Designing a small binder for a tRNA-specific adenosine deaminase

The target is a tRNA-specific adenosine deaminase from Planctomycetota, a member of an enzyme family that converts adenosine to inosine in transfer RNA. Its site combines a helical surface, a short piece of strand and several loops near the start of the chain.

Target sequence: MIRESFDSEFDEGDYSEDEMTGGLSGKEGISFEYSDGDFSGGDIPGHELIDWDQMFMRRALTLAQQARQEDEVPVGAVVTFGNRVVGAGWNQRESLQDPTAHAEMIAITQAAAALSSWRLEKCTLYVTLEPCPMCAGAVLQARVPRVVFGASDPKGGAVTTLYRMLDDPRFNHRSDVTSGVLADQCGAILSQFFQEKRRQGKK

The starting design is a 72-residue minibinder with three helices: MDEERYKEIKEKMKELVKKLVASGKKYTFQELFEILYEHIMDEGYGDMDMDDMIKLIEKHIRYFVKLAKQQQ

Here is the predicted structure of the unmutated complex.
């Protein structure tokens, strides 16, 4: 009876703006959790509190797991234009027998095709492992303005470890860099993969 | 986006929200937002205006909260 009179009405369009009026503040909406009855009621946080970098790195991690399932080094990458994914890839060096088939190369190529442009000037590259010199060079060639990576690569990283190719003023392009996004998860999938290969390597 | 395509994605979003509520699982705002964003992309509506997409997602998060309270 009371439930029917209040909640059964046709509410789709009627509630959209009133529930989001000015009550949000950036700080109060750090996080909320919903379960049956836990929420005390009130406005939800606004979309401005979304951590887009974690969101897109989580997508890249899903692609890294695809690589792992195919017995490839588990690296995944996405390219975004604004907040829209326009390219995605995972490491395919073994399946394609192509030494350049890195996750970043595949994602960049897809993004260029999707945008009909070799210039990716409004894009961000998200990749689970620090780019190698080849992929950092591809970033420079594509004019990618921002790169976000998860785990550092002490053996081949060309952004913050062995080289700093994306902020070297001698190149005609530089990228803003954010490192460490979901770094523990990005590192763990690699460590687990190489541990498993060592266990299998007694051939 | 034409009115019929918009009505289609709205219905798909409502059905997804009902499934999420029925699962009884707890979600953060970030998690719900990501699930709904991915659903729009997977269903082929990634050409939607970003402001409209965000409004659609937030509307359906409010719908989630409403339905979750009703299951009390």
């Amino acid at each position: 009876m009371i439930r029917e009179s209040f909640d059964s009405e046709f509410d789709e369009g009627d509630y959209s703006e009133d529930e989001m009026t000015g009550g949000l503040s950036g700080k109060e909406g750090i996080s909320f959790e919903y379960s049956d009855g836990d929420f005390s009621g009130g406005d939800i946080p606004g979309h401005e509190l979304i951590d887009w970098d974690q969101m897109f790195m989580r997508r890249a991690l899903t692609l890294a797991q695809q690589a792992r399932q195919e017995d490839e080094v588990p690296v995944g990458a996405v390219v975004t234009f604004g907040n829209r994914v326009v390219g995605a890839g995972w490491n395919q060096r073994e399946s394609l027998q192509d030494p350049t088939a890195h996750a970043e190369m595949i994602a960049i190529t897809q993004a260029a095709a999707a945008l009909s442009s070799w210039r990716l000037e409004k894009c961000t590259l998200y990749v689970t492992l620090e780019p190698c010199p080849m992929c950092a060079g591809a970033v420079l060639q594509a004019r990618v303005p921002r790169v976000v990576f998860g785990a550092s690569d002490p053996k081949g990283g060309a952004v913050t470890t062995l080289y700093r190719m994306l902020d070297d003023p001698r190149f005609n392009h530089r990228s803003d860099v954010t490192s460490g996004v979901l770094a523990d998860q990005c590192g763990a999938i690699l460590s687990q993969f190489f541990q498993e290969k060592r266990r299998q390597g007694k051939k | 986006m034409d009115e019929e395509r918009y009505k289609e994605i709205k219905e798909k979003m409502k059905e997804l929200v009902k499934k999420l509520v029925a699962s009884g699982k707890k979600y953060t705002f970030q998690e719900l937002f990501e699930i709904l964003y991915e659903h729009i992309m997977d269903e082929g509506y990634g050409d939607m205006d970003m402001d409209d997409m965000i409004k659609l997602i937030e509307k359906h998060i409010r719908y989630f909260v409403k339905l979750a309270k009703q299951q009390q």

All structures and outcomes here come from computation, and none has been measured in an experiment.

At the start, the binder's second helix runs from the target's I44 to I50 loop, across W52, M55 and F56, to R59 and R84. Its third helix meets the target's I44 and H47. Each variant is made from the working design, the best so far, and compared with it.

The first variant combines Y to H at position 37 with K to A at position 66, and is predicted to be deleterious. In the binder's second helix, histidine keeps tyrosine's contacts with target M55 and F56 and its hydrogen bond to the N83 backbone, but no longer reaches W52. Position 66 has no steady contact either way. The smaller ring is a plausible cause, although the substitutions are not tested separately.

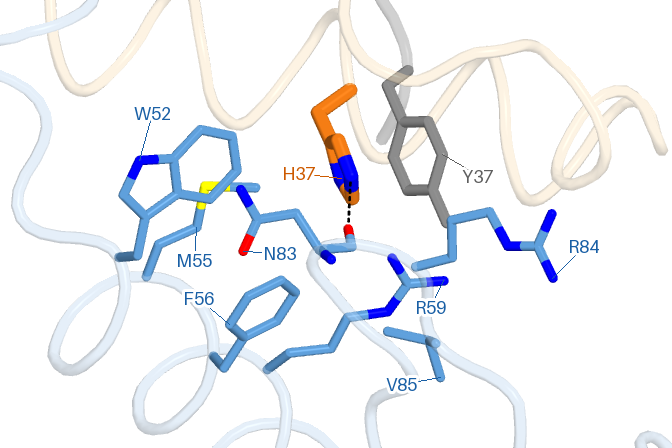
Y to H at position 37 near target W52, M55, F56 and N83, with the old side chain in gray, the new one in orange and target residues in blue. The close-ups each come from a single predicted structure, whose polar contacts are dashed; the text follows the consensus of the predictions, so the two can differ.

F to M at position 33 is predicted to be strongly deleterious. The binder's phenylalanine sits against target H47, I50 and W52, and with methionine the complex cannot be placed reliably. A flexible chain is probably a poor replacement for a flat ring among these residues.

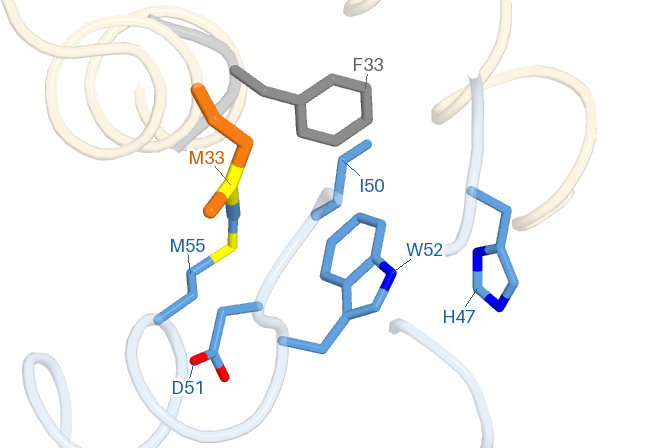
F to M at position 33, with target H47, I50 and W52.

For K to L at position 25, the prediction is neutral. This binder loop residue only grazes the target, at Y34 before and S31 after. The binder shifts and its L32 meets target F32, without a net benefit, so the lysine stays.

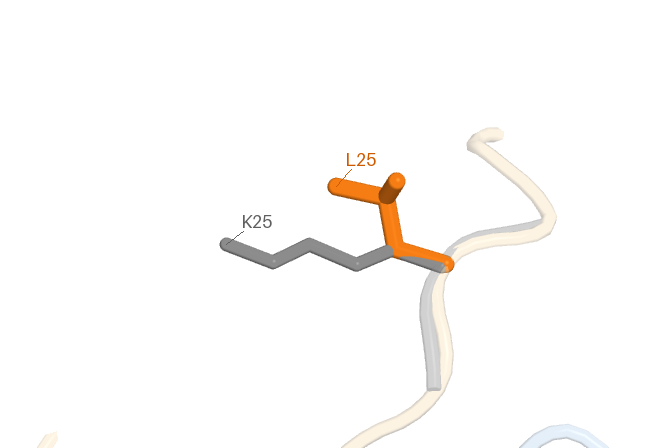
K to L at position 25, with the old binder overlaid on the new pose and no target residue near enough to draw.

Pairing Y to N at position 27 with F to M at position 29 is predicted to be highly deleterious. No dependable pose emerges. The binder's Y27 only brushes target Y34, whereas its F29 lies against I44 through H47 and I50. That makes the loss of F29 the likelier cause, though either substitution could contribute.

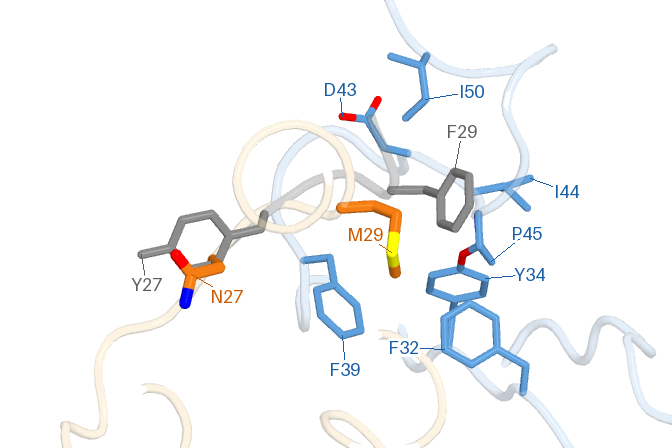
Y to N at position 27 and F to M at position 29, with target Y34, I44, P45 and I50.

I to V at position 54, in the third helix, is predicted to be deleterious. Valine still touches target H47, but the binder moves. Despite some new contacts, its F29 leaves target I44, its F64 leaves Y34, and its Y37 loses the hydrogen bond to N83. Isoleucine's extra carbon may help seat the helices.

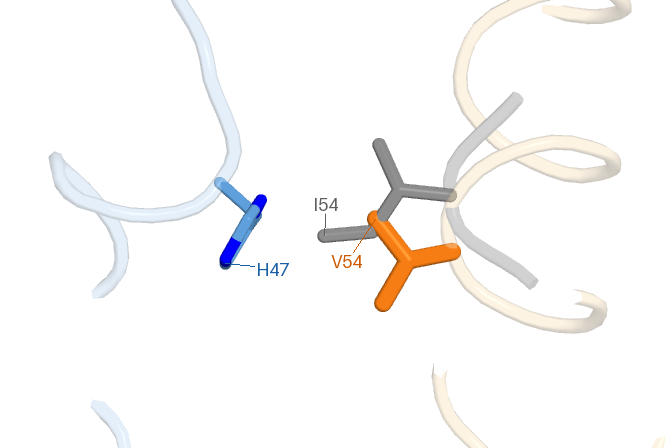
I to V at position 54 beside target H47.

A deleterious prediction also follows E to D at position 58. The binder's glutamate hydrogen-bonds to both the backbone and side chain of target H47, while aspartate makes no steady contact. The charge is the same, so the shorter reach probably matters in this pose.

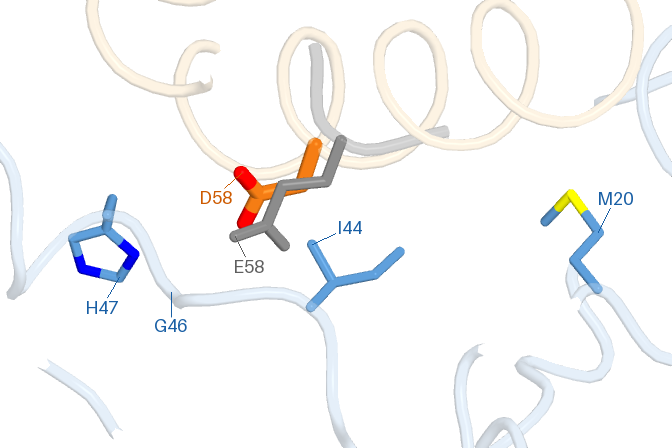
E to D at position 58, with target I44, G46 and H47.

Together, F to L at position 29 and L to F at position 32 are predicted to be deleterious. The new ring at binder position 32 meets target F32. The leucine at 29 keeps target P45 and I50 and adds F32, F39 and L49, but gives up I44, G46 and H47. The original ring may suit this loop better, although the pair cannot establish that. The starting design remains the working design.

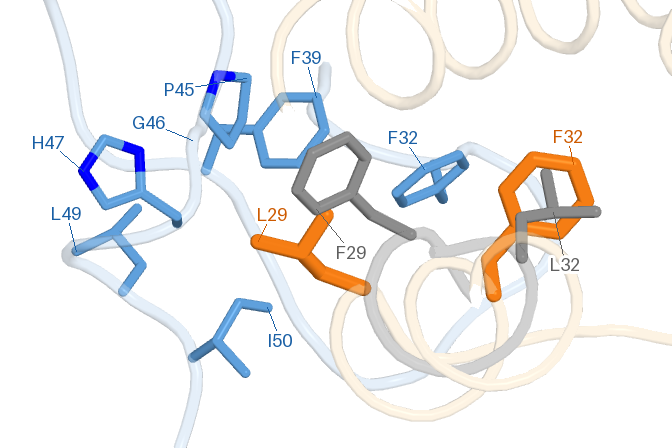
F to L at position 29 and L to F at position 32, with target F32, P45, H47 and I50.

M to F at position 41 is predicted to be beneficial. Methionine in this part of the second helix touches target R84, while phenylalanine reaches both R84 and V85. As the binder settles, its Y37 also meets V85 and its K59 meets target F10, though its F64 leaves Y34. A broad ring likely covers the valine and the arginine's hydrocarbon stem more fully. This becomes the working design.

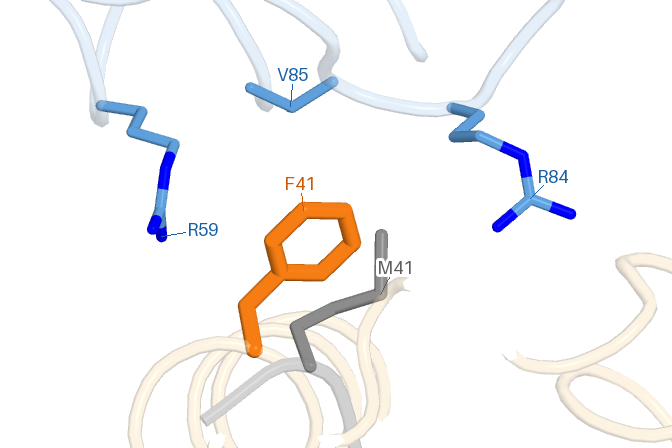
M to F at position 41, with target R59, R84 and V85.

With F to Y at position 33, the predicted effect is strongly deleterious. Tyrosine touches the same target residues, H47, I50 and W52, and the shifted binder even gains polar contacts elsewhere while its V65 leaves target F39. These contacts do not explain so large a drop. There may be no room or partner for the added hydroxyl.

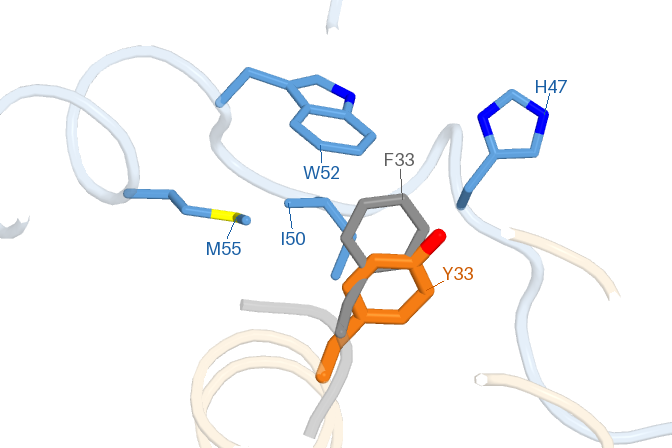
F to Y at position 33, with target H47, I50, W52 and M55.

The variant with D to Q at position 49 and Q to M at position 72 is predicted to be severely deleterious. The binder's D49 only skims target R84, and neither new loop residue makes a steady contact. However, the pose changes, separating binder Y37 from target V85 and breaking the hydrogen bond from the binder's G46 backbone to R84. The damage seems indirect and cannot be assigned to either substitution.

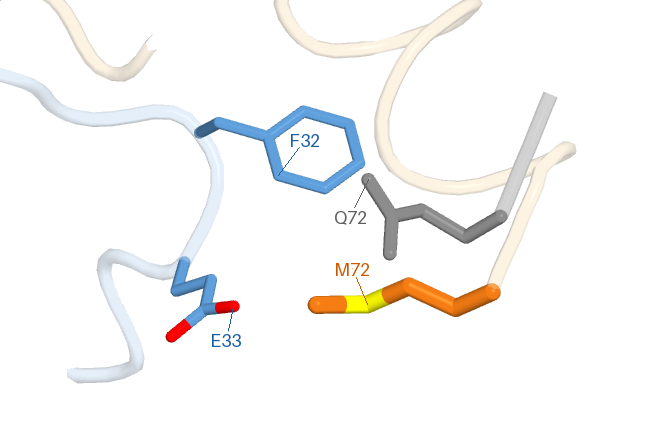
Q to M at position 72, with target F32 and E33.

K to W at position 26 is predicted to be deleterious by a wide margin. In this binder loop, tryptophan keeps lysine's contact with target S31 and adds E33. Farther along the interface, binder Y37 and F41 both lose target V85. Accommodating the bulky ring may tilt the binder away from that strand.

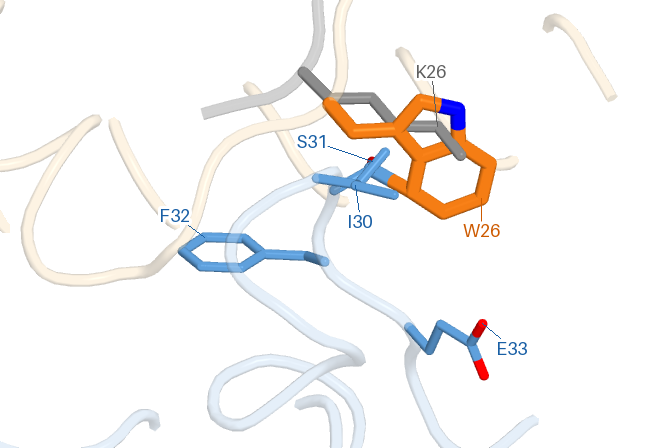
K to W at position 26, with target S31 and E33.

Combining G to A at position 46 with F to V at position 64 gives a deleterious prediction. The binder's backbone at 46 still hydrogen-bonds to target R84, while position 64 trades target F32 for I30. Lost aromatic packing could be responsible, as could strain in a loop deprived of glycine.

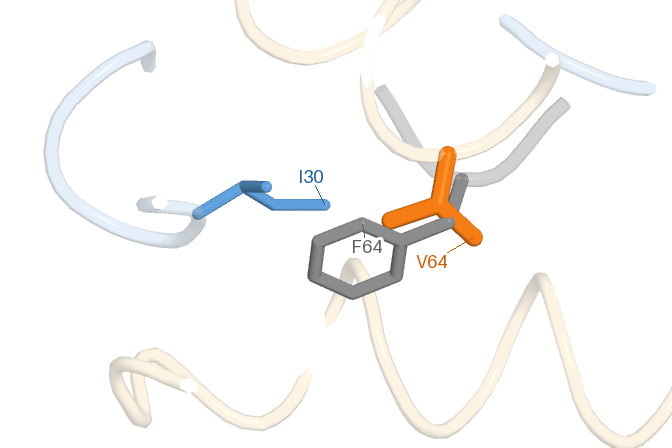
F to V at position 64 near target I30, with the old binder overlaid on the new pose.

K to Y at position 10, together with E to D at position 38, is predicted to be beneficial. Position 10, in the first helix, stays peripheral, grazing target E9 before and E19 after. The binder's E38 has little contact with target R59 in the working design, whereas D38 forms a salt bridge with it. Closer engagement of R59 may explain the gain, but neither substitution is isolated. Both are carried forward.

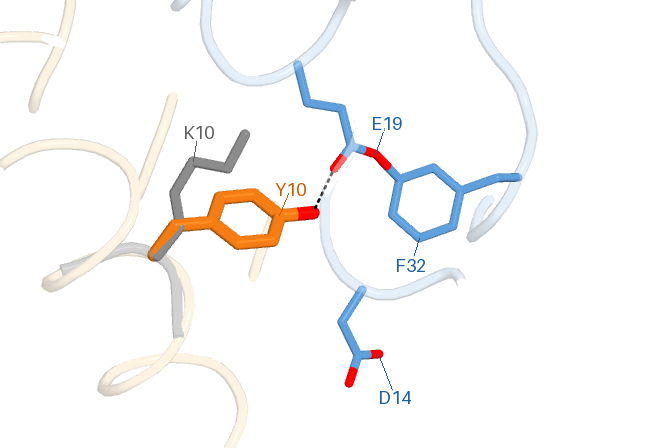
K to Y at position 10 near target D14 and E19, with the old binder overlaid on the new pose.

E to G at position 11 comes out neutral in the prediction. Neither residue makes steady contact with the target. Glycine tends to destabilize helices, but no cost is evident here, and the working design keeps its glutamate.

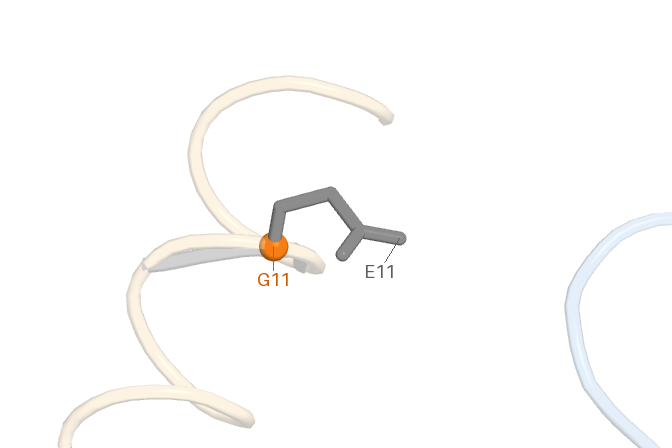
E to G at position 11, with the old binder overlaid on the new pose and no target residue within drawing range.

D to N at position 52 is likewise predicted to be neutral. The binder's aspartate brushes target L24 and asparagine has no steady partner, so this charge appears to contribute little. The substitution is not kept.

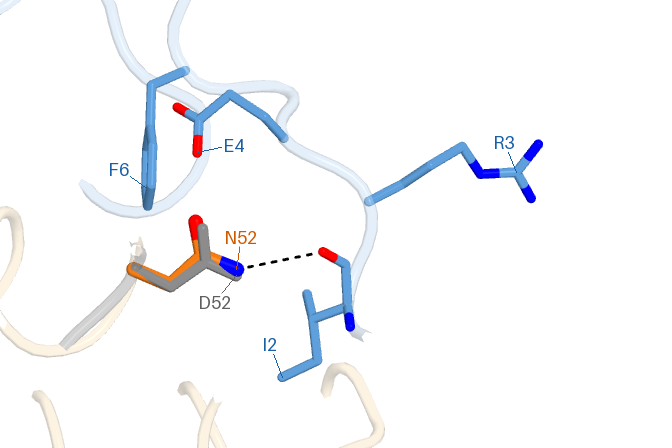
D to N at position 52 near target R3, E4 and F6, with the old binder overlaid on the new pose.

D to F at position 38 is predicted to be beneficial. The salt bridge to target R59 gives way to packing against M55, F56 and R59. Arginine offers a nonpolar stem and a flat face as well as a charge, and covering it along with two hydrophobic neighbors appears to be worth more than the ion pair. This is the new working design.

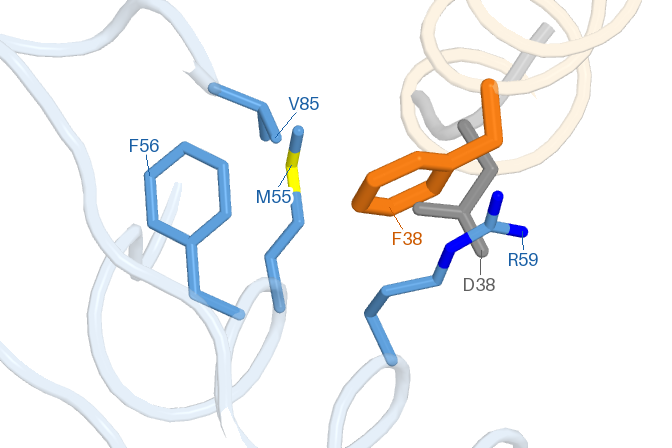
D to F at position 38, with target M55, F56 and R59.

For K to S at position 26 with E to K at position 58, the predicted result is neutral. Serine loses target S31, and binder position 58 goes from resting on I44 to grazing Y15. The binder's E58 already lacks its original hydrogen bonds to H47, which may explain why replacing it is tolerated now, though the two substitutions could offset each other. Neither is kept.

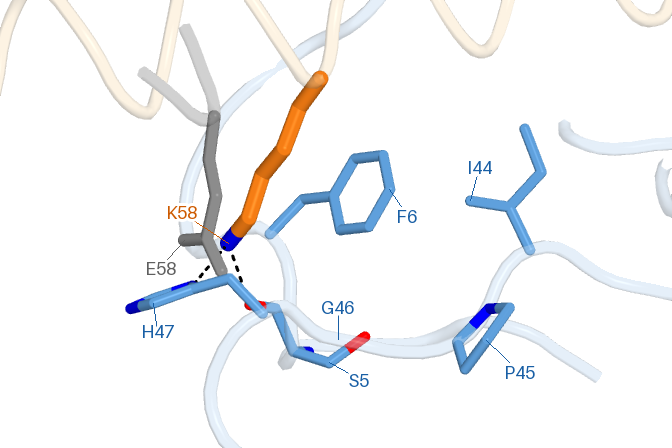
E to K at position 58, with target I44, G46 and H47.

The best design overall carries K to Y at position 10, E to F at position 38 and M to F at position 41. Its modelled interface is confident, and it is predicted to be far better than the start.

Final sequence: MDEERYKEIYEKMKELVKKLVASGKKYTFQELFEILYFHIFDEGYGDMDMDDMIKLIEKHIRYFVKLAKQQQ

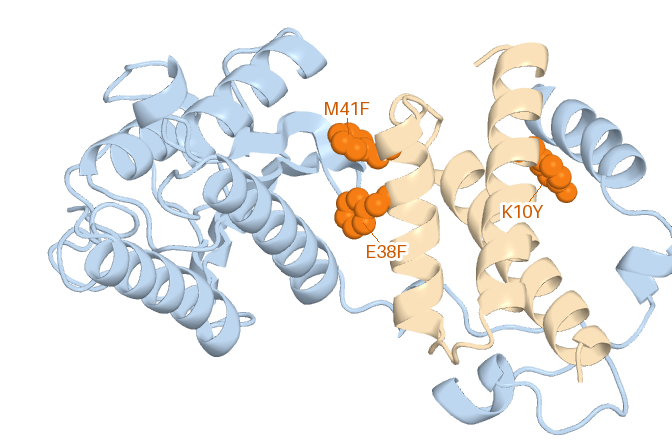
The final complex, with the target in pale blue, the binder in pale orange and side chains that differ from the start as orange spheres.

The predictions favor a row of aromatic residues along the binder's second helix. Binder F29 covers the target loop from I44 to I50, and F33 meets H47, I50 and W52, where both methionine and tyrosine fare much worse. Binder Y37 spans target W52, M55, F56 and V85, with hydrogen bonds to the N83 and V85 backbones. Phenylalanine is preferred at 38, against target M55, F56 and R59, and at 41, against V85.

Around this row, the modelled complex pairs binder E34 and D42 with target R58 and R59, holds target R84 with backbone hydrogen bonds from binder positions 46 and 48, and rests binder I54 on H47. The predictions favor preserving that arrangement, and argue against valine at 54, aspartate at 58 in the starting pose, tryptophan at 26, and changes that draw the binder away from target V85.